Student: How does a binder grip a site made largely of glycine, alanine and exposed backbone, flanked by a few greasy side chains? That is the problem posed by this bacterial phosphomevalonate dehydratase small subunit-like domain-containing protein.

Target: MGGKSNMKKTFEGKSIKKLGIVEGEALVTTDLVAFWGGSDWESGDIVEAGHEAKGKNMTGKVLVFPAGKGGAGDTFGWYYMERNGKAPIALICNRAQGTTLAGALLTDTPMIYGFKEEIEKVIKTGDRVRVDSDKGTIELL

Starting 67-residue minibinder: MTEREFLQAILRLLVRYSSADQLEDVADAFEDESGGDPDYKKMARVLREVVKRKKNGDPDISNFKLV

Tutor: The binder lays its first helix across target A72, F76 and L106, and its second along target Q97 to T99, while its Y40 hydrogen-bonds to loop backbone. All structures and binding changes here are predicted, not measured.

Student: Is binding enhanced by A9->I with D25->V?

Tutor: Yes, it is predicted to be. Binder I9 packs against target F76, which alanine only grazed. V25 gives up a salt bridge to target K14 but stays against I16. Both put nonpolar bulk on nonpolar surface, so either could be responsible. This becomes the template, the best design so far.

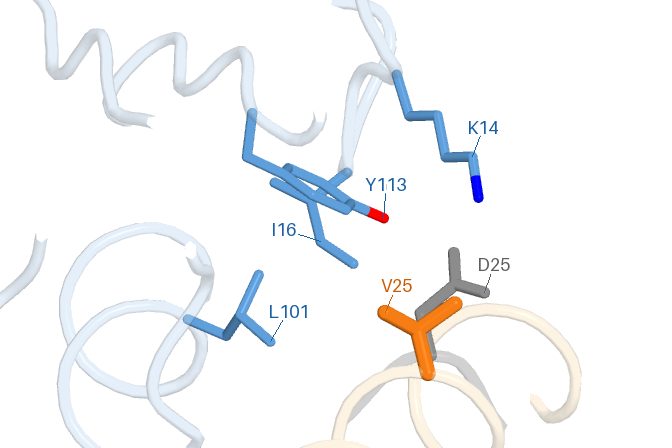
D25->V near target K14, I16, L101 and Y113, with the old side chain gray, the new one orange and the target blue. Each close-up shows one of several predicted models, with close polar atoms joined by dashes; the text counts only contacts that most of the models share.

Student: What do E3->V and I10->K do to affinity?

Tutor: They lower predicted affinity sharply. Binder V3 loses the hydrogen bond to target A72's backbone. K10 abandons target A72, T75 and F76 for Y79 and L106, probably because that patch suits a charge poorly.

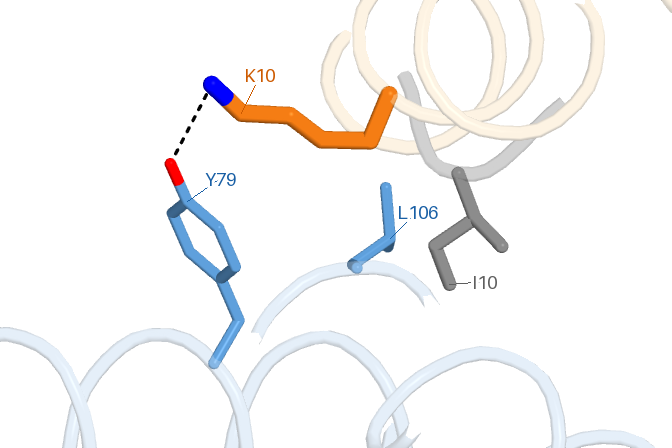
I10->K near target Y79 and L106, with the old binder laid onto the new pose.

Student: What happens if we go with F30->L and Y40->L?

Tutor: Predicted binding gets much weaker, with no reliable pose. Binder F30 lay against target G98 and T99, and Y40 bonded to the G71 and A72 backbone. Leucine offers neither a flat face nor a hydroxyl.

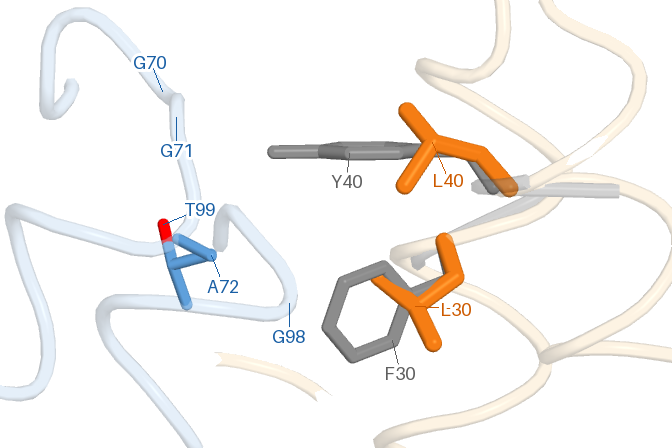
Y40->L and F30->L laid onto the earlier pose, near target G70 to A72, G98 and T99.

Student: Evaluate I10->L with L14->Y: better, worse or equivalent?

Tutor: A far worse binder in the prediction, with its placement uncertain. Binder I10 and L14 sat against target A72 and A102, where the helices may approach too closely for a reshaped or larger side chain.

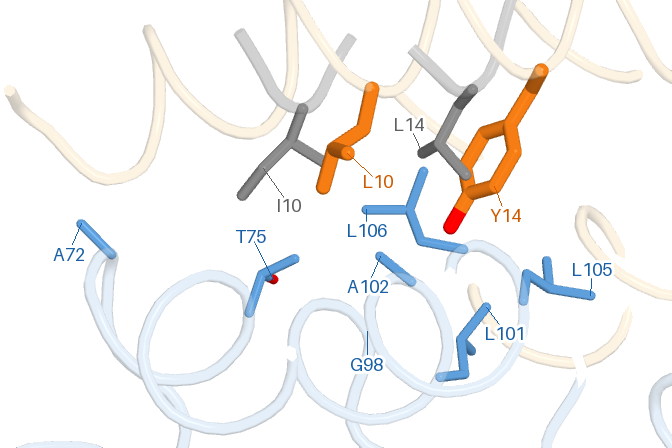
I10->L and L14->Y near target A72, T75, A102 and L106.

Student: Can I order F30->Y with Y40->F without losing binding?

Tutor: No, binding is expected to drop. Binder Y30 still covers target G98 and T99, but F40 trades its backbone hydrogen bonds for contact with G70, and E3 loses its bond to target A72. One ring gains a hydroxyl as the other loses one, so the blame is unresolved.

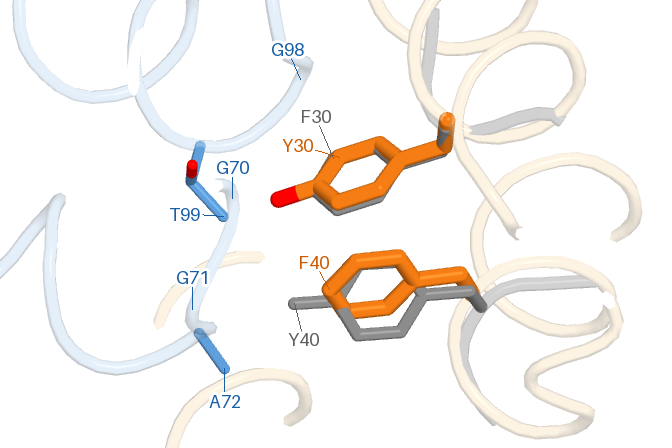
Y40->F and F30->Y near target G70 to A72, G98 and T99.

Student: Do I10->M, F30->E and E33->N enhance binding?

Tutor: No, modelled binding is greatly diminished. Binder M10 shifts toward target T99 and A102, and N33 loses the bond to G98. E30 gains backbone hydrogen bonds there, but these may not repay removing a ring and stripping water from a charge.

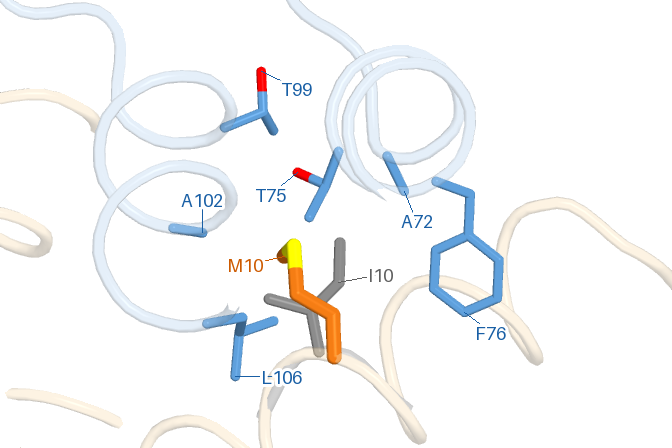
I10->M near target A72, T75, F76, T99 and A102.

Student: What do E3->K, L7->F and Y40->L do to affinity?

Tutor: They lower it steeply in the model. Binder F7 keeps the contact with target A72, but K3 only brushes it and L40 has no lasting contact. The binder's hydrogen bonds to that loop are gone, a plausible cause.

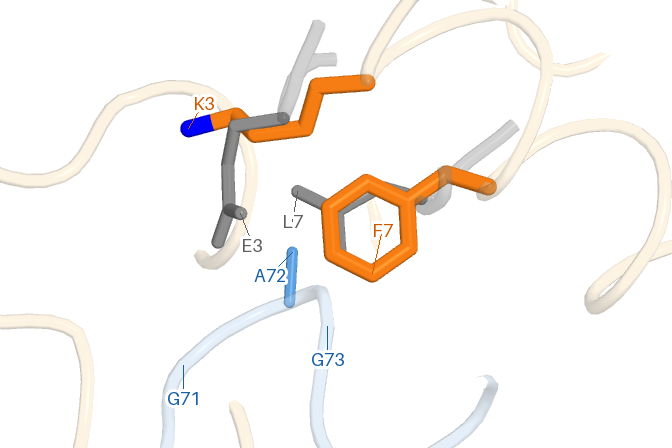
E3->K and L7->F near target G71, A72 and G73.

Student: What happens with E3->D and Q22->M?

Tutor: Binding is predicted to get much weaker. Binder D3 keeps the charge but loses the bond to target A72, suggesting that reach matters. M22 stays on target L105 and swaps I16 for K17, and could share the blame.

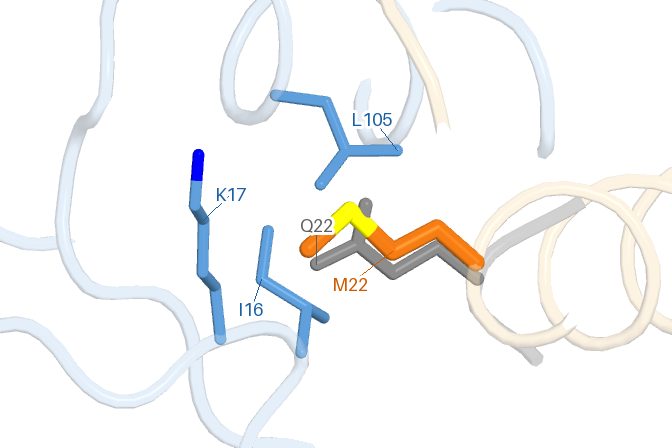
Q22->M near target I16, K17 and L105.

Student: How does A29->W with E33->I rate?

Tutor: Far worse by prediction, and no dependable pose emerges. Tryptophan may not fit where binder A29 met target Q97, and isoleucine cannot reproduce E33's side-chain hydrogen bonding near G98.

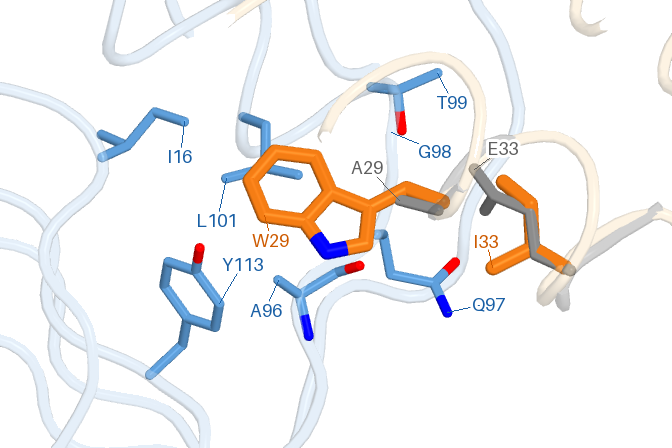
A29->W and E33->I laid onto the earlier pose, near target A96 to T99 and L101.

Student: Can I order E3->R with I9->Y and keep binding?

Tutor: No, the model says it drops. Binder Y9 still packs on target F76, but R3 hardly reaches A72. Arginine cannot accept a backbone hydrogen bond as glutamate can, which may explain the loss.

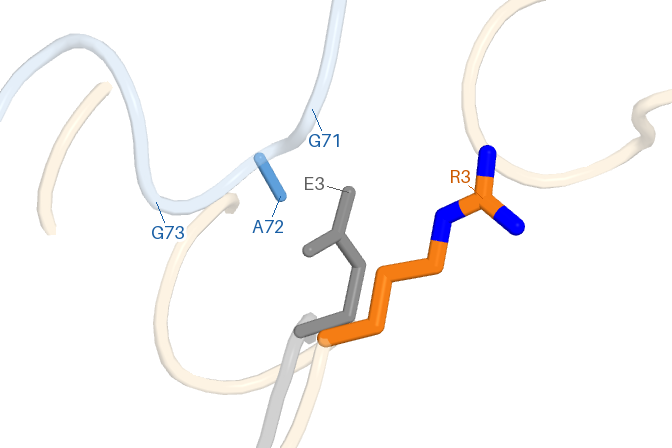
E3->R near target G71, A72 and G73.

Student: Is binding enhanced by I9->T, A29->F and F30->Y?

Tutor: No, it is predicted to be greatly diminished, with no trustworthy pose. Binder T9 offers target F76 less nonpolar surface, while the enlarged 29 and 30 might crowd target Q97 to T99.

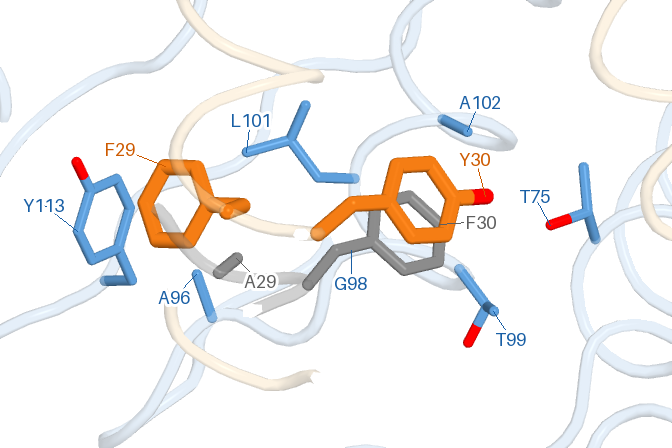
A29->F and F30->Y near target A96, G98, T99 and L101.

Student: What do I9->V, I10->M and S18->V do to affinity?

Tutor: Nothing meaningful; predicted affinity holds steady. Binder V9 retains target F76, M10 keeps isoleucine's partners and adds A102, and V18 settles on L105. So methionine at 10 can be tolerated, but the template stays.

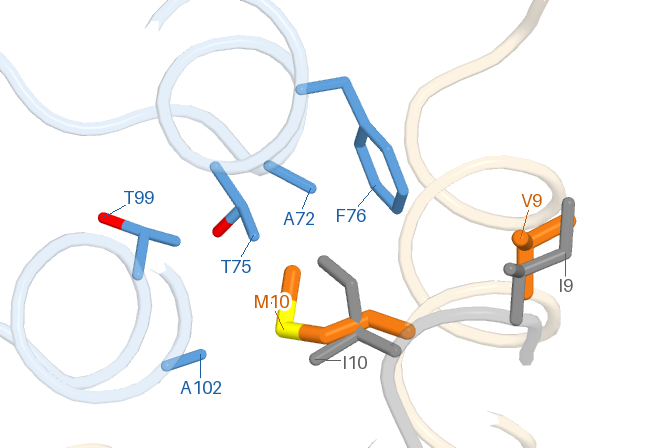
I10->M and I9->V near target A72, T75, F76 and A102.

Student: What if we go with A29->D and Y40->M?

Tutor: Computed binding gets far weaker, and the pose is unresolved. Binder D29 would put a charge in apparently tight space by target Q97, and M40 lacks the ring and hydroxyl that faced the G71 loop.

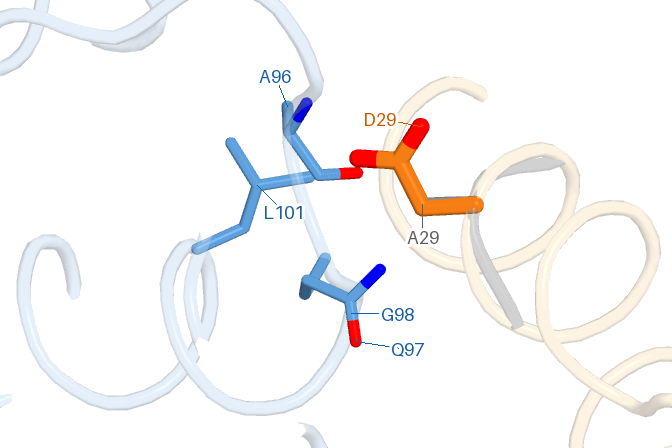
A29->D laid onto the earlier pose, near target A96, Q97, G98 and L101.

Student: Evaluate L14->A with S18->H.

Tutor: A worse binder, as modelled. Binder H18 gains a bond to target L105's backbone, but A14 loses A102. The pose shifts, taking binder E3 away from target A72. Leucine may help seat the helix.

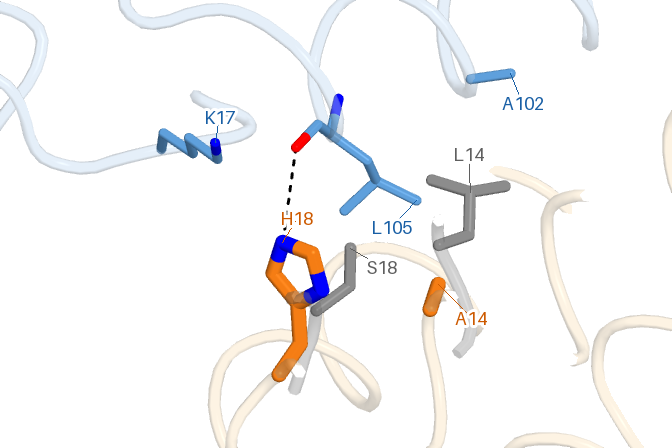
L14->A and S18->H near target K17, A102 and L105.

Student: Can I order F6->M, K41->A and V67->Q without losing binding?

Tutor: Yes, predicted binding improves. Binder M6 keeps target A72, G73 and F76 but lets go of W36. Positions 41 and 67 have no stable target contact before or after. Flexible methionine may fit better, though the contacts don't establish why. All three changes enter the template.

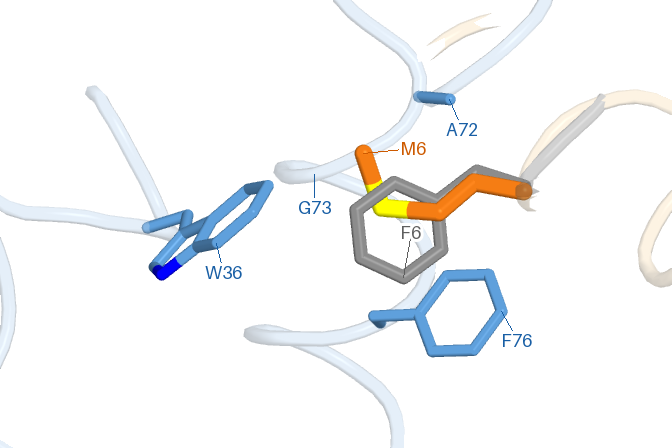
F6->M near target W36, A72, G73 and F76.

Student: Do V15->A, Y40->F and N56->A enhance binding?

Tutor: No, it is essentially unaltered in the prediction, so the template stays. Binder 15 and 56 lie off the interface. F40 rests on target G70, while the loop's hydrogen bonds with binder 40 and E3 disappear. Those bonds seem dispensable here, which casts suspicion on F30->Y in the earlier pairing.

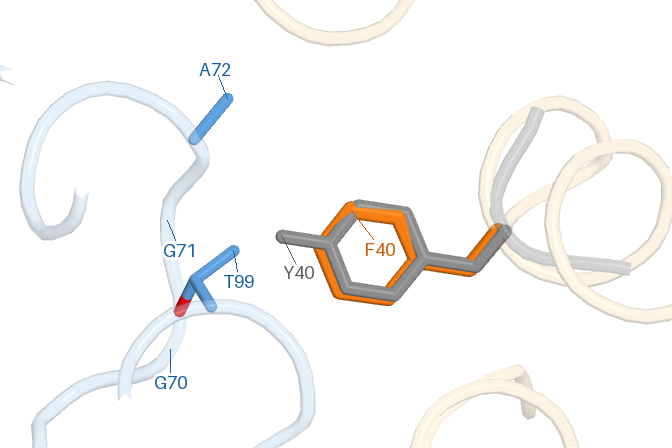
Y40->F near target G70, G71, A72 and T99.

Student: What do L11->A, R45->E and V50->I do to affinity?

Tutor: Nothing meaningful is predicted. None of these binder positions steadily contacts the target in either form, which may be why even a charge reversal passes.

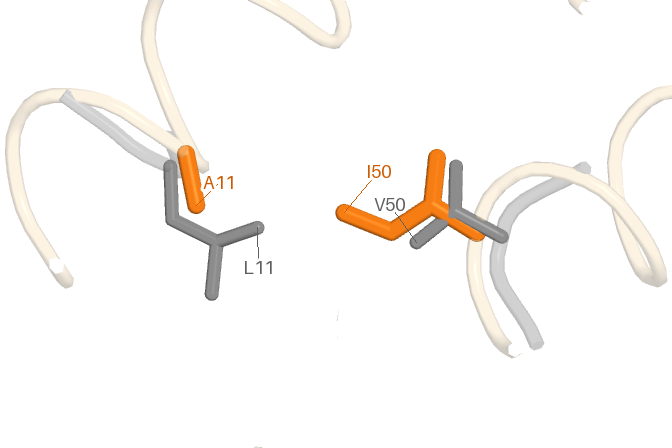
L11->A and V50->I, with no target residue close enough to draw.

Student: What happens with A29->T and F30->Y?

Tutor: Modelled binding gets much weaker. Binder T29 presses on target A96, Q97 and L101, which alanine only skimmed, and Y30 stays on G98 and T99. Meanwhile binder L14 and V25 lose contacts, so the added bulk may wedge the surfaces apart.

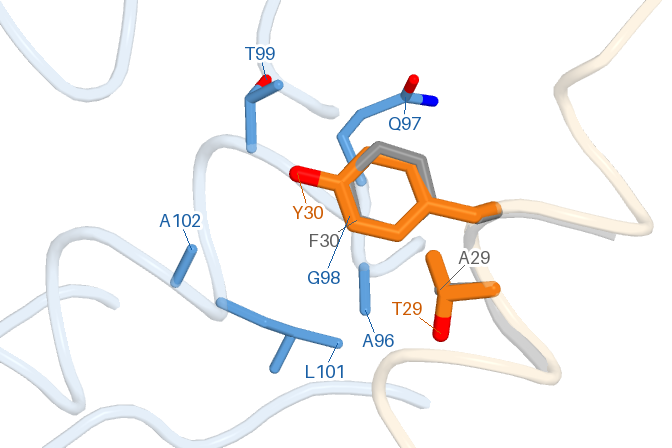
A29->T and F30->Y near target A96 to T99, L101 and A102.

Student: How does R53->K with L66->M rate?

Tutor: Equivalent, as predicted by the model. Both are conservative swaps at binder positions off the interface, and neither is kept.

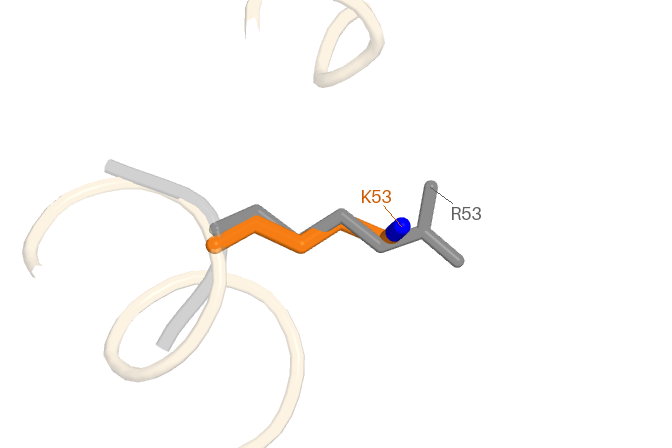
R53->K, with no target residue near enough to show.

Student: Which design is best overall?

Tutor: The template carrying F6->M, A9->I, D25->V, K41->A and V67->Q. It is predicted to bind better than the start, with a confidently modelled interface.

Final sequence: MTEREMLQIILRLLVRYSSADQLEVVADAFEDESGGDPDYAKMARVLREVVKRKKNGDPDISNFKLQ

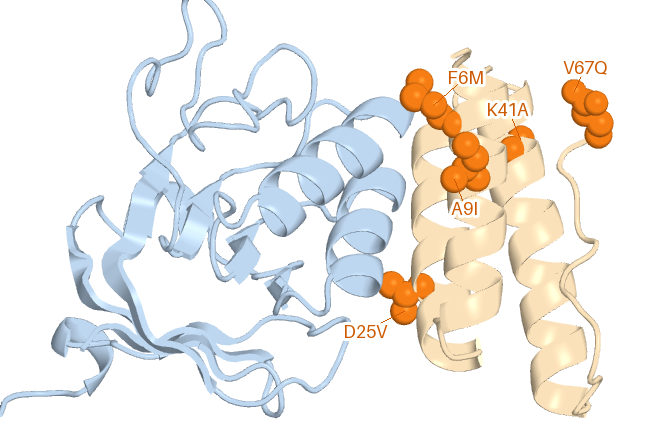
The final complex, with the target pale blue, the binder pale orange and changed side chains as orange spheres.

Student: So what does this target want?

Tutor: The predictions favor nonpolar side chains along the binder's first helix: methionine at 6 and isoleucine or valine at 9 against target F76, isoleucine or methionine at 10 over A72 and T75, and leucines at 13 and 14 by L106. On the second helix, they favor valine at 25 against target I16 and L101, alanine at 29, phenylalanine at 30 over G98 and T99, and glutamate at 33 for G98's backbone. Facing the target's G71 loop, they favor glutamate at 3 and an aromatic ring at 40, whose hydroxyl seems optional.

They disfavor charge at binder 10 or 30, tyrosine at 30, anything larger than alanine at 29, and replacing E3 or the ring at 40. Every candidate combines changes, so each of these preferences is an inference.